Scientist: The target is a GIY-YIG domain-containing protein from Lactobacillaceae: MSDHYFFYVLLCADHTLYGGFTNDVAHRFHQHEIGKGAKYTRVKSRHPLKLIYSQAFDTKSAALKAEHAFKHQPRSQKIVFLAQHGVVVE

The starting design is a 67-residue minibinder: MSEENRELAARLERIFERGYRLTSEIERKANRSDSPEERERLQRLLNRMADILFAFRRAMDEWIAEQ

Structure prediction before any mutation:
């Protein structure tokens, strides 16, 4: 049984990026899709959502750190980070 | 969402951010310690704090989704 915790990134239809964390990416992404995920992703014009990146960690604190670092940087740096992990956004 | 509820949501987010910063402080303290026993105790505290932050964010998001 895996004790993995995840940082993940959604691409919104308005071209914005949403970062989050969870212990179950598929379940959390579904919550976002049905409008039960977060205030940011409830906005109808931001749908459909696309799960474009996820990264597993052994601890909750590591997943929290990854999510925090992603959220607290300019969009240009978010784009660089994703490109370095094989995800092209634009 | 009402103005009052938008303000509450913002306050909850600020509390989460402060809690996250505390986990960073705990981690740094553990990393600087030369006592294995102290490092172990601080690691347990960090793990418990991370559990709390995960649950807090989930509860916060669920409440916001209901508004």
């Amino acid at each position: 049984m895996s004790d993995h915790y995840f940082f993940y990134v959604l691409l919104c239809a308005d071209h914005t990026l949403y970062g989050g964390f969870t212990n179950d990416v598929a379940h959390r992404f579904h919550q976002h899709e049905i409008g039960k995920g977060a205030k940011y992703t409830r906005v109808k014009s931001r749908h459909p959502l696309k799960l474009i990146y996820s990264q597993a960690f052994d601890t909750k604190s590591a997943a929290l750190k990854a999510e925090h670092a992603f959220k607290h940087q300019p969009r240009s740096q978010k784009i660089v980070f994703l490109a370095q992990h094989g995800v092209v956004v634009e | 969402m009402s103005e009052e509820n938008r303000e509450l949501a913002a306050r909850l987010e600020r509390i989460f951010e402060r809690g996250y910063r505390l986990t960073s402080e705990i981690e740094r303290k553990a990393n600087r310690s030369d006592s294995p026993e102290e490092r172990e105790r601080l690691q347990r505290l960090l793990n418990r704090m991370a559990d709390i932050l995960f649950a807090f964010r989930r509860a916060m998001d669920e409440w916001i989704a209901e508004q």

Where do they meet?

Colleague: Every structure and outcome here is computed, not measured. The binder's two helices cover the target's strand residue Phe21 and a helix bearing Lys60, Leu64, Lys65 and His68. The first helix contributes Phe16 and Tyr20, the second Ala50 and Phe54, with salt bridges around them. The best design so far serves as each variant's parent.

Scientist: Binder Ala50 rests against target Lys60 and Ser61. What does A50G do?

Colleague: It is predicted to be harmful, and the binder can't be placed reliably. Glycine probably costs both packing and helix stability.

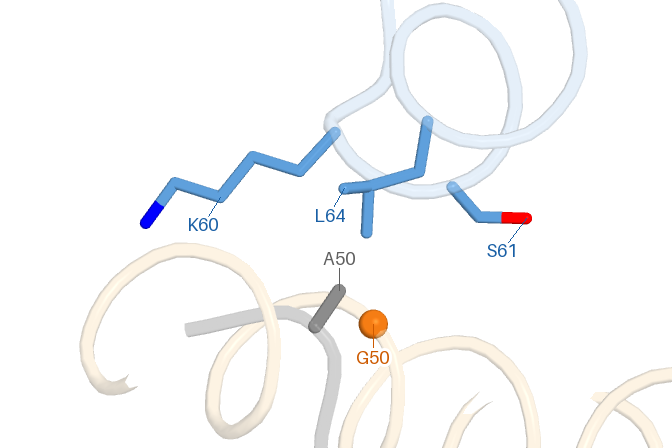
A50G beside target Lys60, Ser61 and Leu64, with the old side chain gray, the new orange and target residues blue. Only one of the repeated predictions is pictured each time, with dashes for its possible hydrogen bonds; some don't hold up in repeat predictions, and the text doesn't count them.

Scientist: And N47D? Asn47, on the binder's second helix, has no lasting target contact.

Colleague: A predicted gain, making this the parent. Asp47 has no steady partner either, though binder Arg58 now meets target Asn23, and binder Glu62 hydrogen-bonds to target Gln31. Local contacts don't explain the gain.

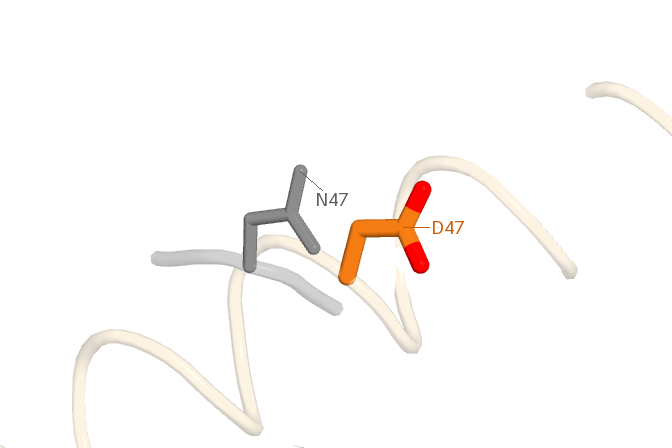
N47D, with no target residue near enough to draw.

Scientist: What about D51Q/R57Y/D61W/I64Y? Binder Asp51, Arg57 and Asp61 pair with target Lys60, Glu67 and Arg28 respectively, and Ile64's backbone hydrogen-bonds to target Arg42.

Colleague: A large predicted loss, with no dependable placement. Losing those salt bridges while adding bulky rings may be responsible, but no change is isolated.

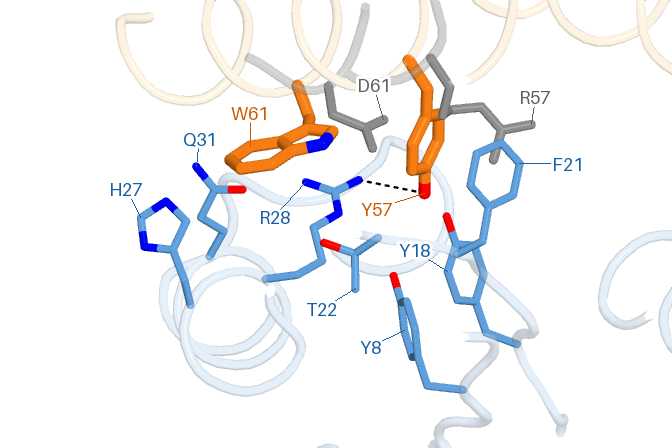
R57Y and D61W near target Phe21, His27, Arg28 and Gln31.

Scientist: Leu46, on the binder's second helix, lacks a steady target contact. How does L46F fare?

Colleague: It is more likely to bind, by the model, and is kept. The ring reaches target Ser61, Leu64, Lys65 and His68, plausibly covering surface that leucine misses. The binder shifts: its Tyr20 gains target Phe21 and a hydrogen bond to Glu67, while its Glu17 loses one to target His68.

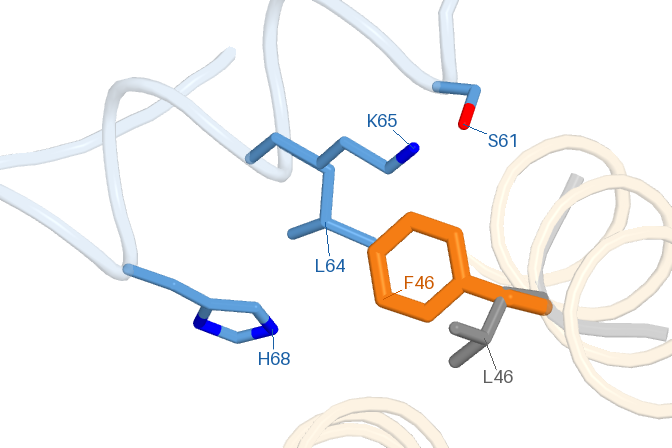
L46F against target Ser61, Leu64, Lys65 and His68, with the old binder overlaid on the new pose.

Scientist: On the first helix, binder Ser24 grazes target His68 and His72. What follows from S24I?

Colleague: A predicted loss, so serine stays. Isoleucine leans on target His68, but binder Thr23 loses its hydrogen bond to that histidine, and binder Phe46 loses touch with it. The branched side chain seems to crowd out its neighbours.

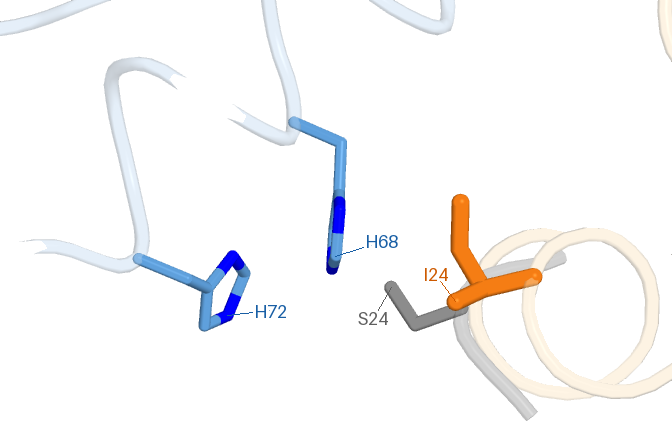
S24I beside target His68 and His72.

Scientist: Take Y20K/S24I/E27Y/D61E. Binder Tyr20 lies against target Phe21, Leu64 and Lys71, hydrogen-bonding to Glu67 and His68. Binder Ser24 and Glu27 skim that histidine, and Asp61 pairs with target Arg28.

Colleague: That is predicted to be very harmful. Binder Lys20 pairs with target Glu67 but approaches positive Lys71. Binder Ile24, Tyr27 and Glu61 meet target His68, Lys65 and Arg28 respectively. Losing the tyrosine may add to the cost S24I carries alone.

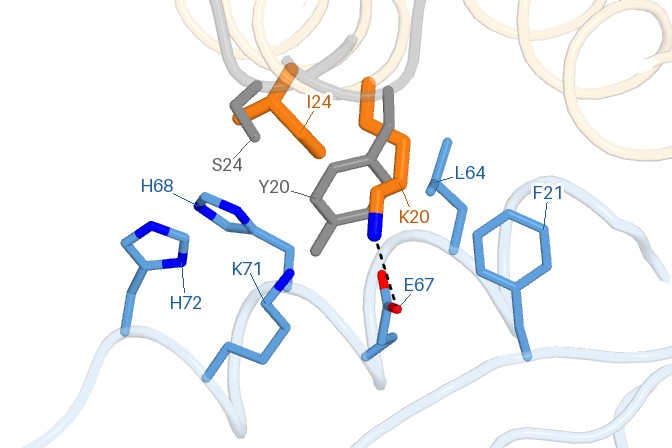
Y20K and S24I among target Phe21, Glu67, His68 and Lys71.

Scientist: And R57Q/I64Q? Binder Arg57 now lies against target Arg28, while Ile64 touches target Lys36 and makes a backbone hydrogen bond to it.

Colleague: The pair is predicted to be helpful and carries forward. Binder Gln57 stays beside target Arg28 and hydrogen-bonds to the backbone of target Phe21; Gln64 retains the backbone bond. Relief of charge repulsion is a plausible reason, though neither change appears alone.

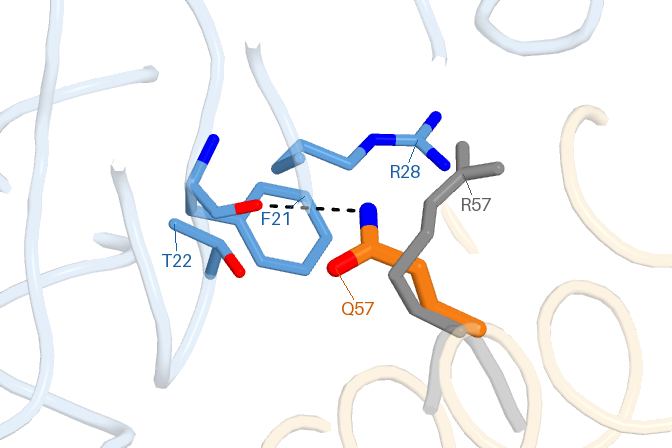
R57Q near target Phe21, Thr22 and Arg28.

Scientist: Binder Phe54 nestles among target Tyr5, Phe21, Thr22 and Lys60. What happens with F54L?

Colleague: It is far less likely to bind, by the model, and no reliable arrangement emerges. This partly aromatic patch probably needs a broad, flat ring.

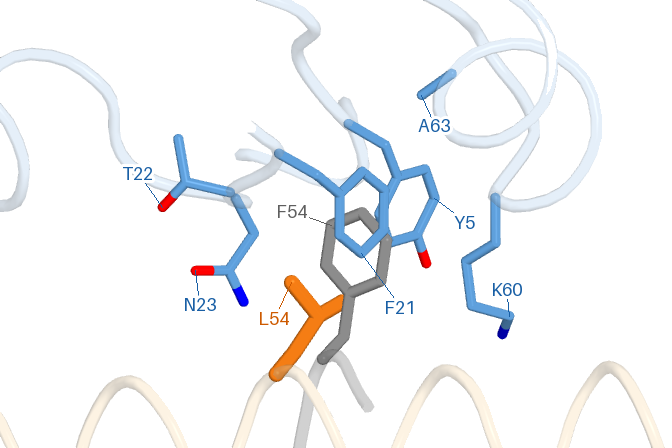
F54L among target Tyr5, Phe21, Thr22 and Lys60.

Scientist: How about R18E? Arg18, on the binder's first helix, has no regular target partner.

Colleague: It is predicted to be harmless, but the parent stands. Glu18 finds no partner either, which may be why reversing the charge matters little. Elsewhere, binder Asp61 picks up target His27.

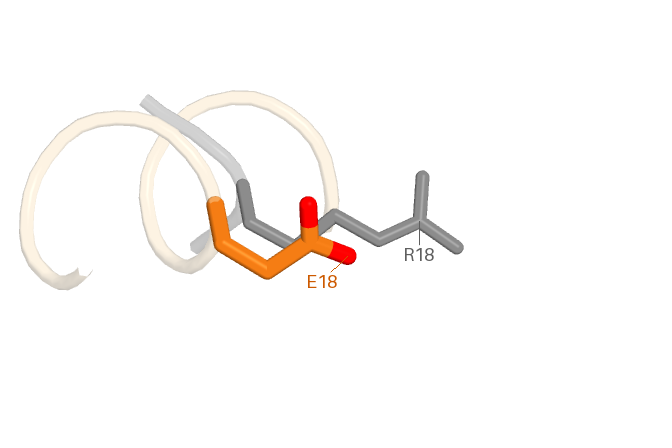
R18E, with no target residue within drawing range.

Scientist: And F54M, replacing the binder ring that meets target Tyr5, Phe21, Thr22 and Lys60?

Colleague: A large predicted loss, without a trustworthy placement. Methionine and leucine are both hydrophobic, so that property alone apparently can't replace phenylalanine's shape.

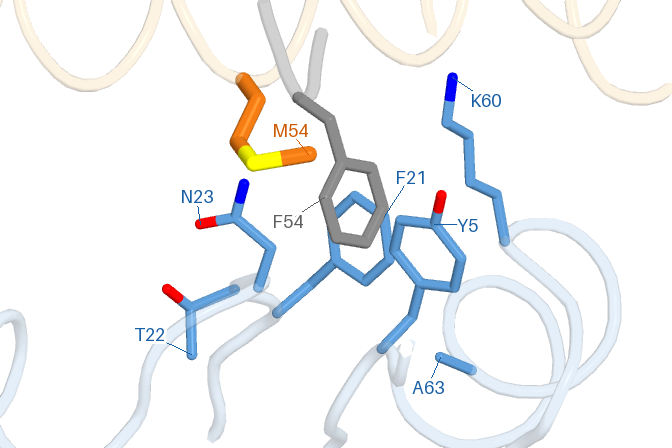
F54M amid target Tyr5, Phe21, Thr22 and Lys60.

Scientist: Binder Phe46 spans target Ser61, Leu64, Lys65 and His68. What does F46M give?

Colleague: It is predicted to be harmful, so phenylalanine remains. Methionine holds target Leu64 and Lys65 but misses Ser61 and His68, suggesting that the ring's breadth matters.

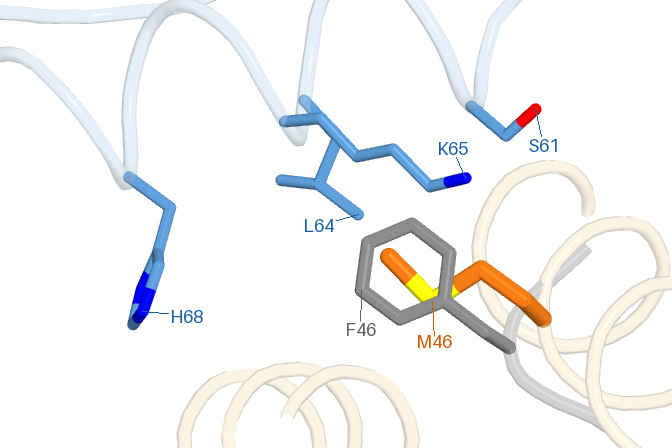
F46M beside target Ser61, Leu64, Lys65 and His68.

Scientist: Consider T23S/S24G/E62R/Q64F. Binder Thr23 touches target Leu64 and hydrogen-bonds to His68, which binder Ser24 brushes. Binder Glu62 has no steady partner, and Gln64's backbone bonds to target Lys36.

Colleague: A predicted gain, and all four enter the parent. Ser23 keeps the hydrogen bond, Gly24 only skims the histidine, and Arg62 stays unengaged. Phe64 keeps the backbone bond and also rests against target Lys36. That added packing may help, but the credit can't be divided.

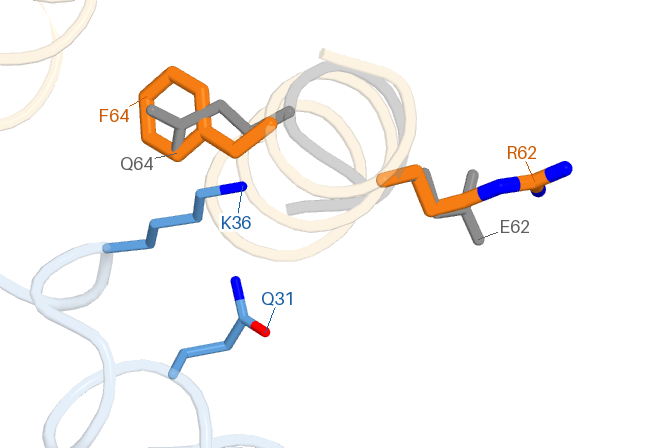
Q64F and E62R with target Gln31 and Lys36.

Scientist: Glu13, on the binder's first helix, forms a salt bridge with target Arg42. What about E13Q?

Colleague: It is predicted to be harmless, and isn't adopted. Gln13 gives up the bridge and just grazes target Gly37, so the pairing looks dispensable.

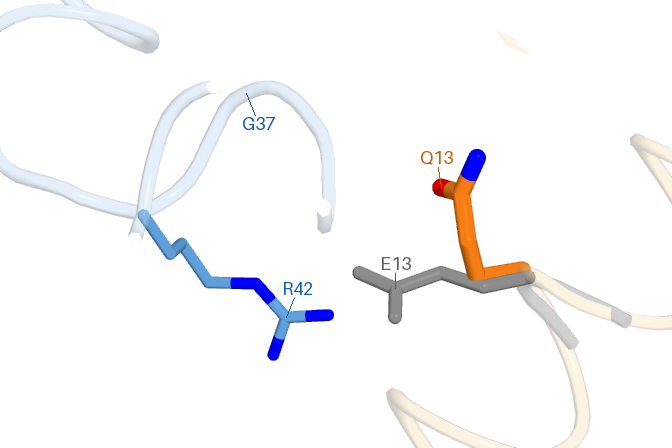
E13Q near target Gly37 and Arg42.

Scientist: And E13R, reversing the charge that pairs with target Arg42?

Colleague: No real predicted difference, so Glu13 stays. Binder Arg13 sits near the target's arginine, yet solvent exposure may soften the repulsion beside this loop.

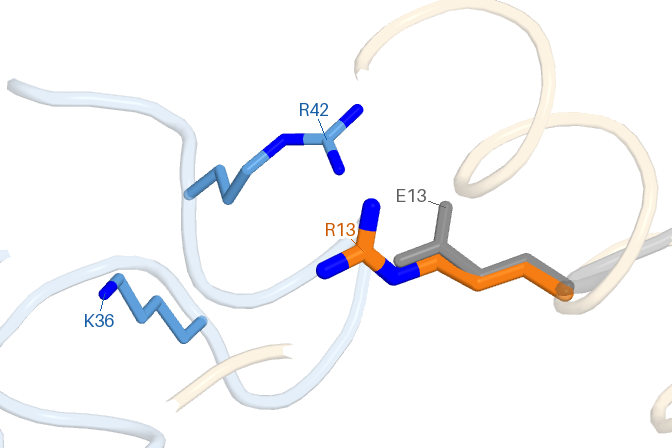
E13R near target Lys36 and Arg42.

Scientist: What of G24I/F46A/A50F/F54L? Binder Gly24 skims target His68, Phe46 covers the target helix, Ala50 meets target Lys60 and Leu64, and Phe54 occupies the patch around target Phe21.

Colleague: Much less likely to bind, by the model. The binder shifts, and its Phe50 takes over target Ser61, Leu64 and Lys65 as Ala46 disengages. Binder Ile24 grazes target Lys65, Leu54 retains only target Phe21 and Lys60, and binder Phe16 and Tyr20 leave Phe21. A relocated ring apparently can't compensate, and F54L is already very costly alone.

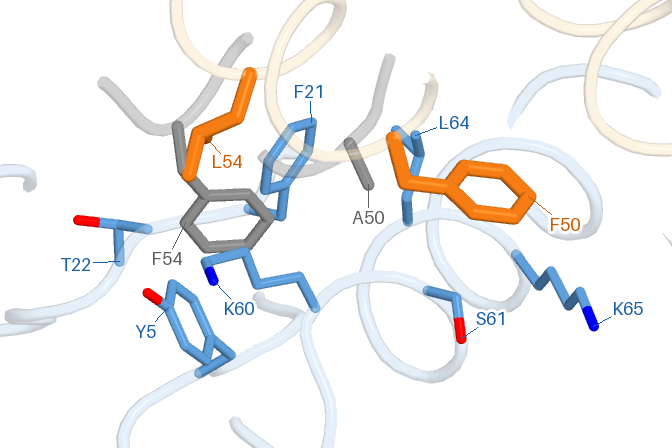
F54L and A50F among target Phe21, Lys60, Ser61, Leu64 and Lys65.

Scientist: How does Y20R/L53F do? Binder Tyr20 and Leu53 both touch target Phe21, and the tyrosine hydrogen-bonds to target Glu67 and His68.

Colleague: It brings a large predicted loss. Binder Phe53 adds target Leu64. Binder Arg20 pairs with target Glu67, but loses His68 and sits near positive Lys71. The resemblance to the Lys20 variant points toward position 20, although neither variant isolates it.

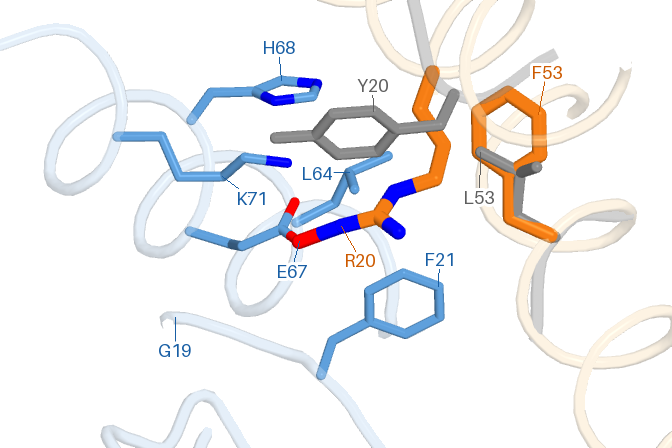
Y20R and L53F with target Phe21, Leu64, Glu67, His68 and Lys71.

Scientist: And E13D/E27L? Binder Glu13 pairs with target Arg42, while Glu27 makes glancing contact with target Lys65 and His68.

Colleague: The pair is predicted to be harmless, leaving the parent in place. Asp13 preserves the bridge, and Leu27 settles against target Lys65 and His68. Extra packing there seems to add little.

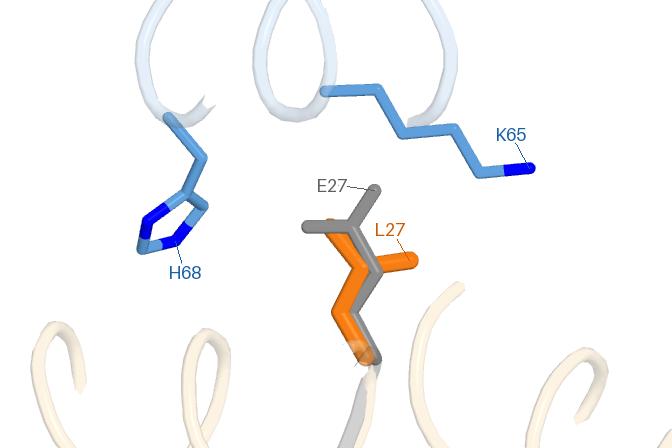
E27L beside target Lys65 and His68.

Scientist: Which design comes out best overall?

Colleague: The one carrying T23S/S24G/L46F/N47D/R57Q/E62R/I64F relative to the start. By the model, it is far more likely to bind than the starting design, and its interface is confidently predicted: MSEENRELAARLERIFERGYRLSGEIERKANRSDSPEERERLQRLFDRMADILFAFQRAMDRWFAEQ

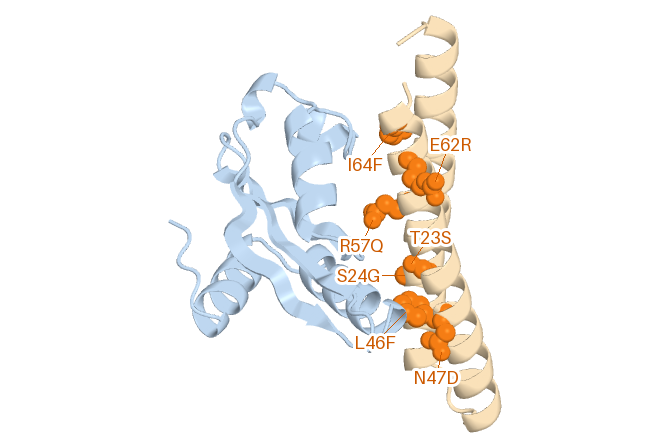
The final complex, with the target pale blue, the binder pale orange and side chains differing from the start as orange spheres.

Scientist: So what does this target want from a binder?

Colleague: The predictions favor an interface built on aromatic rings. Binder Phe54 sits by target Tyr5 and Phe21, and binder Phe46 lies along the target helix from Ser61 to His68; single changes support both. Binder Tyr20 combines packing with hydrogen bonds to target Glu67 and His68, though its support comes from combined changes.

Around those rings, they favor alanine at binder position 50, a small residue at 24, and a hydroxyl at 23 for target His68. The best design also has Asp47 hydrogen-bonding to target Ser61, Asp51 and Asp61 pairing with target Lys60 and Arg28, neutral Gln57 beside that arginine, and Phe64 against target Lys36. Charge at binder positions 13 and 18 matters little.

They disfavor trading the rings at 46 or 54 for aliphatic side chains, glycine at 50 and isoleucine at 24. Less certainly, they argue against a positive charge at 20 and against replacing the second helix's salt bridges with a mostly bulky, aromatic set of side chains.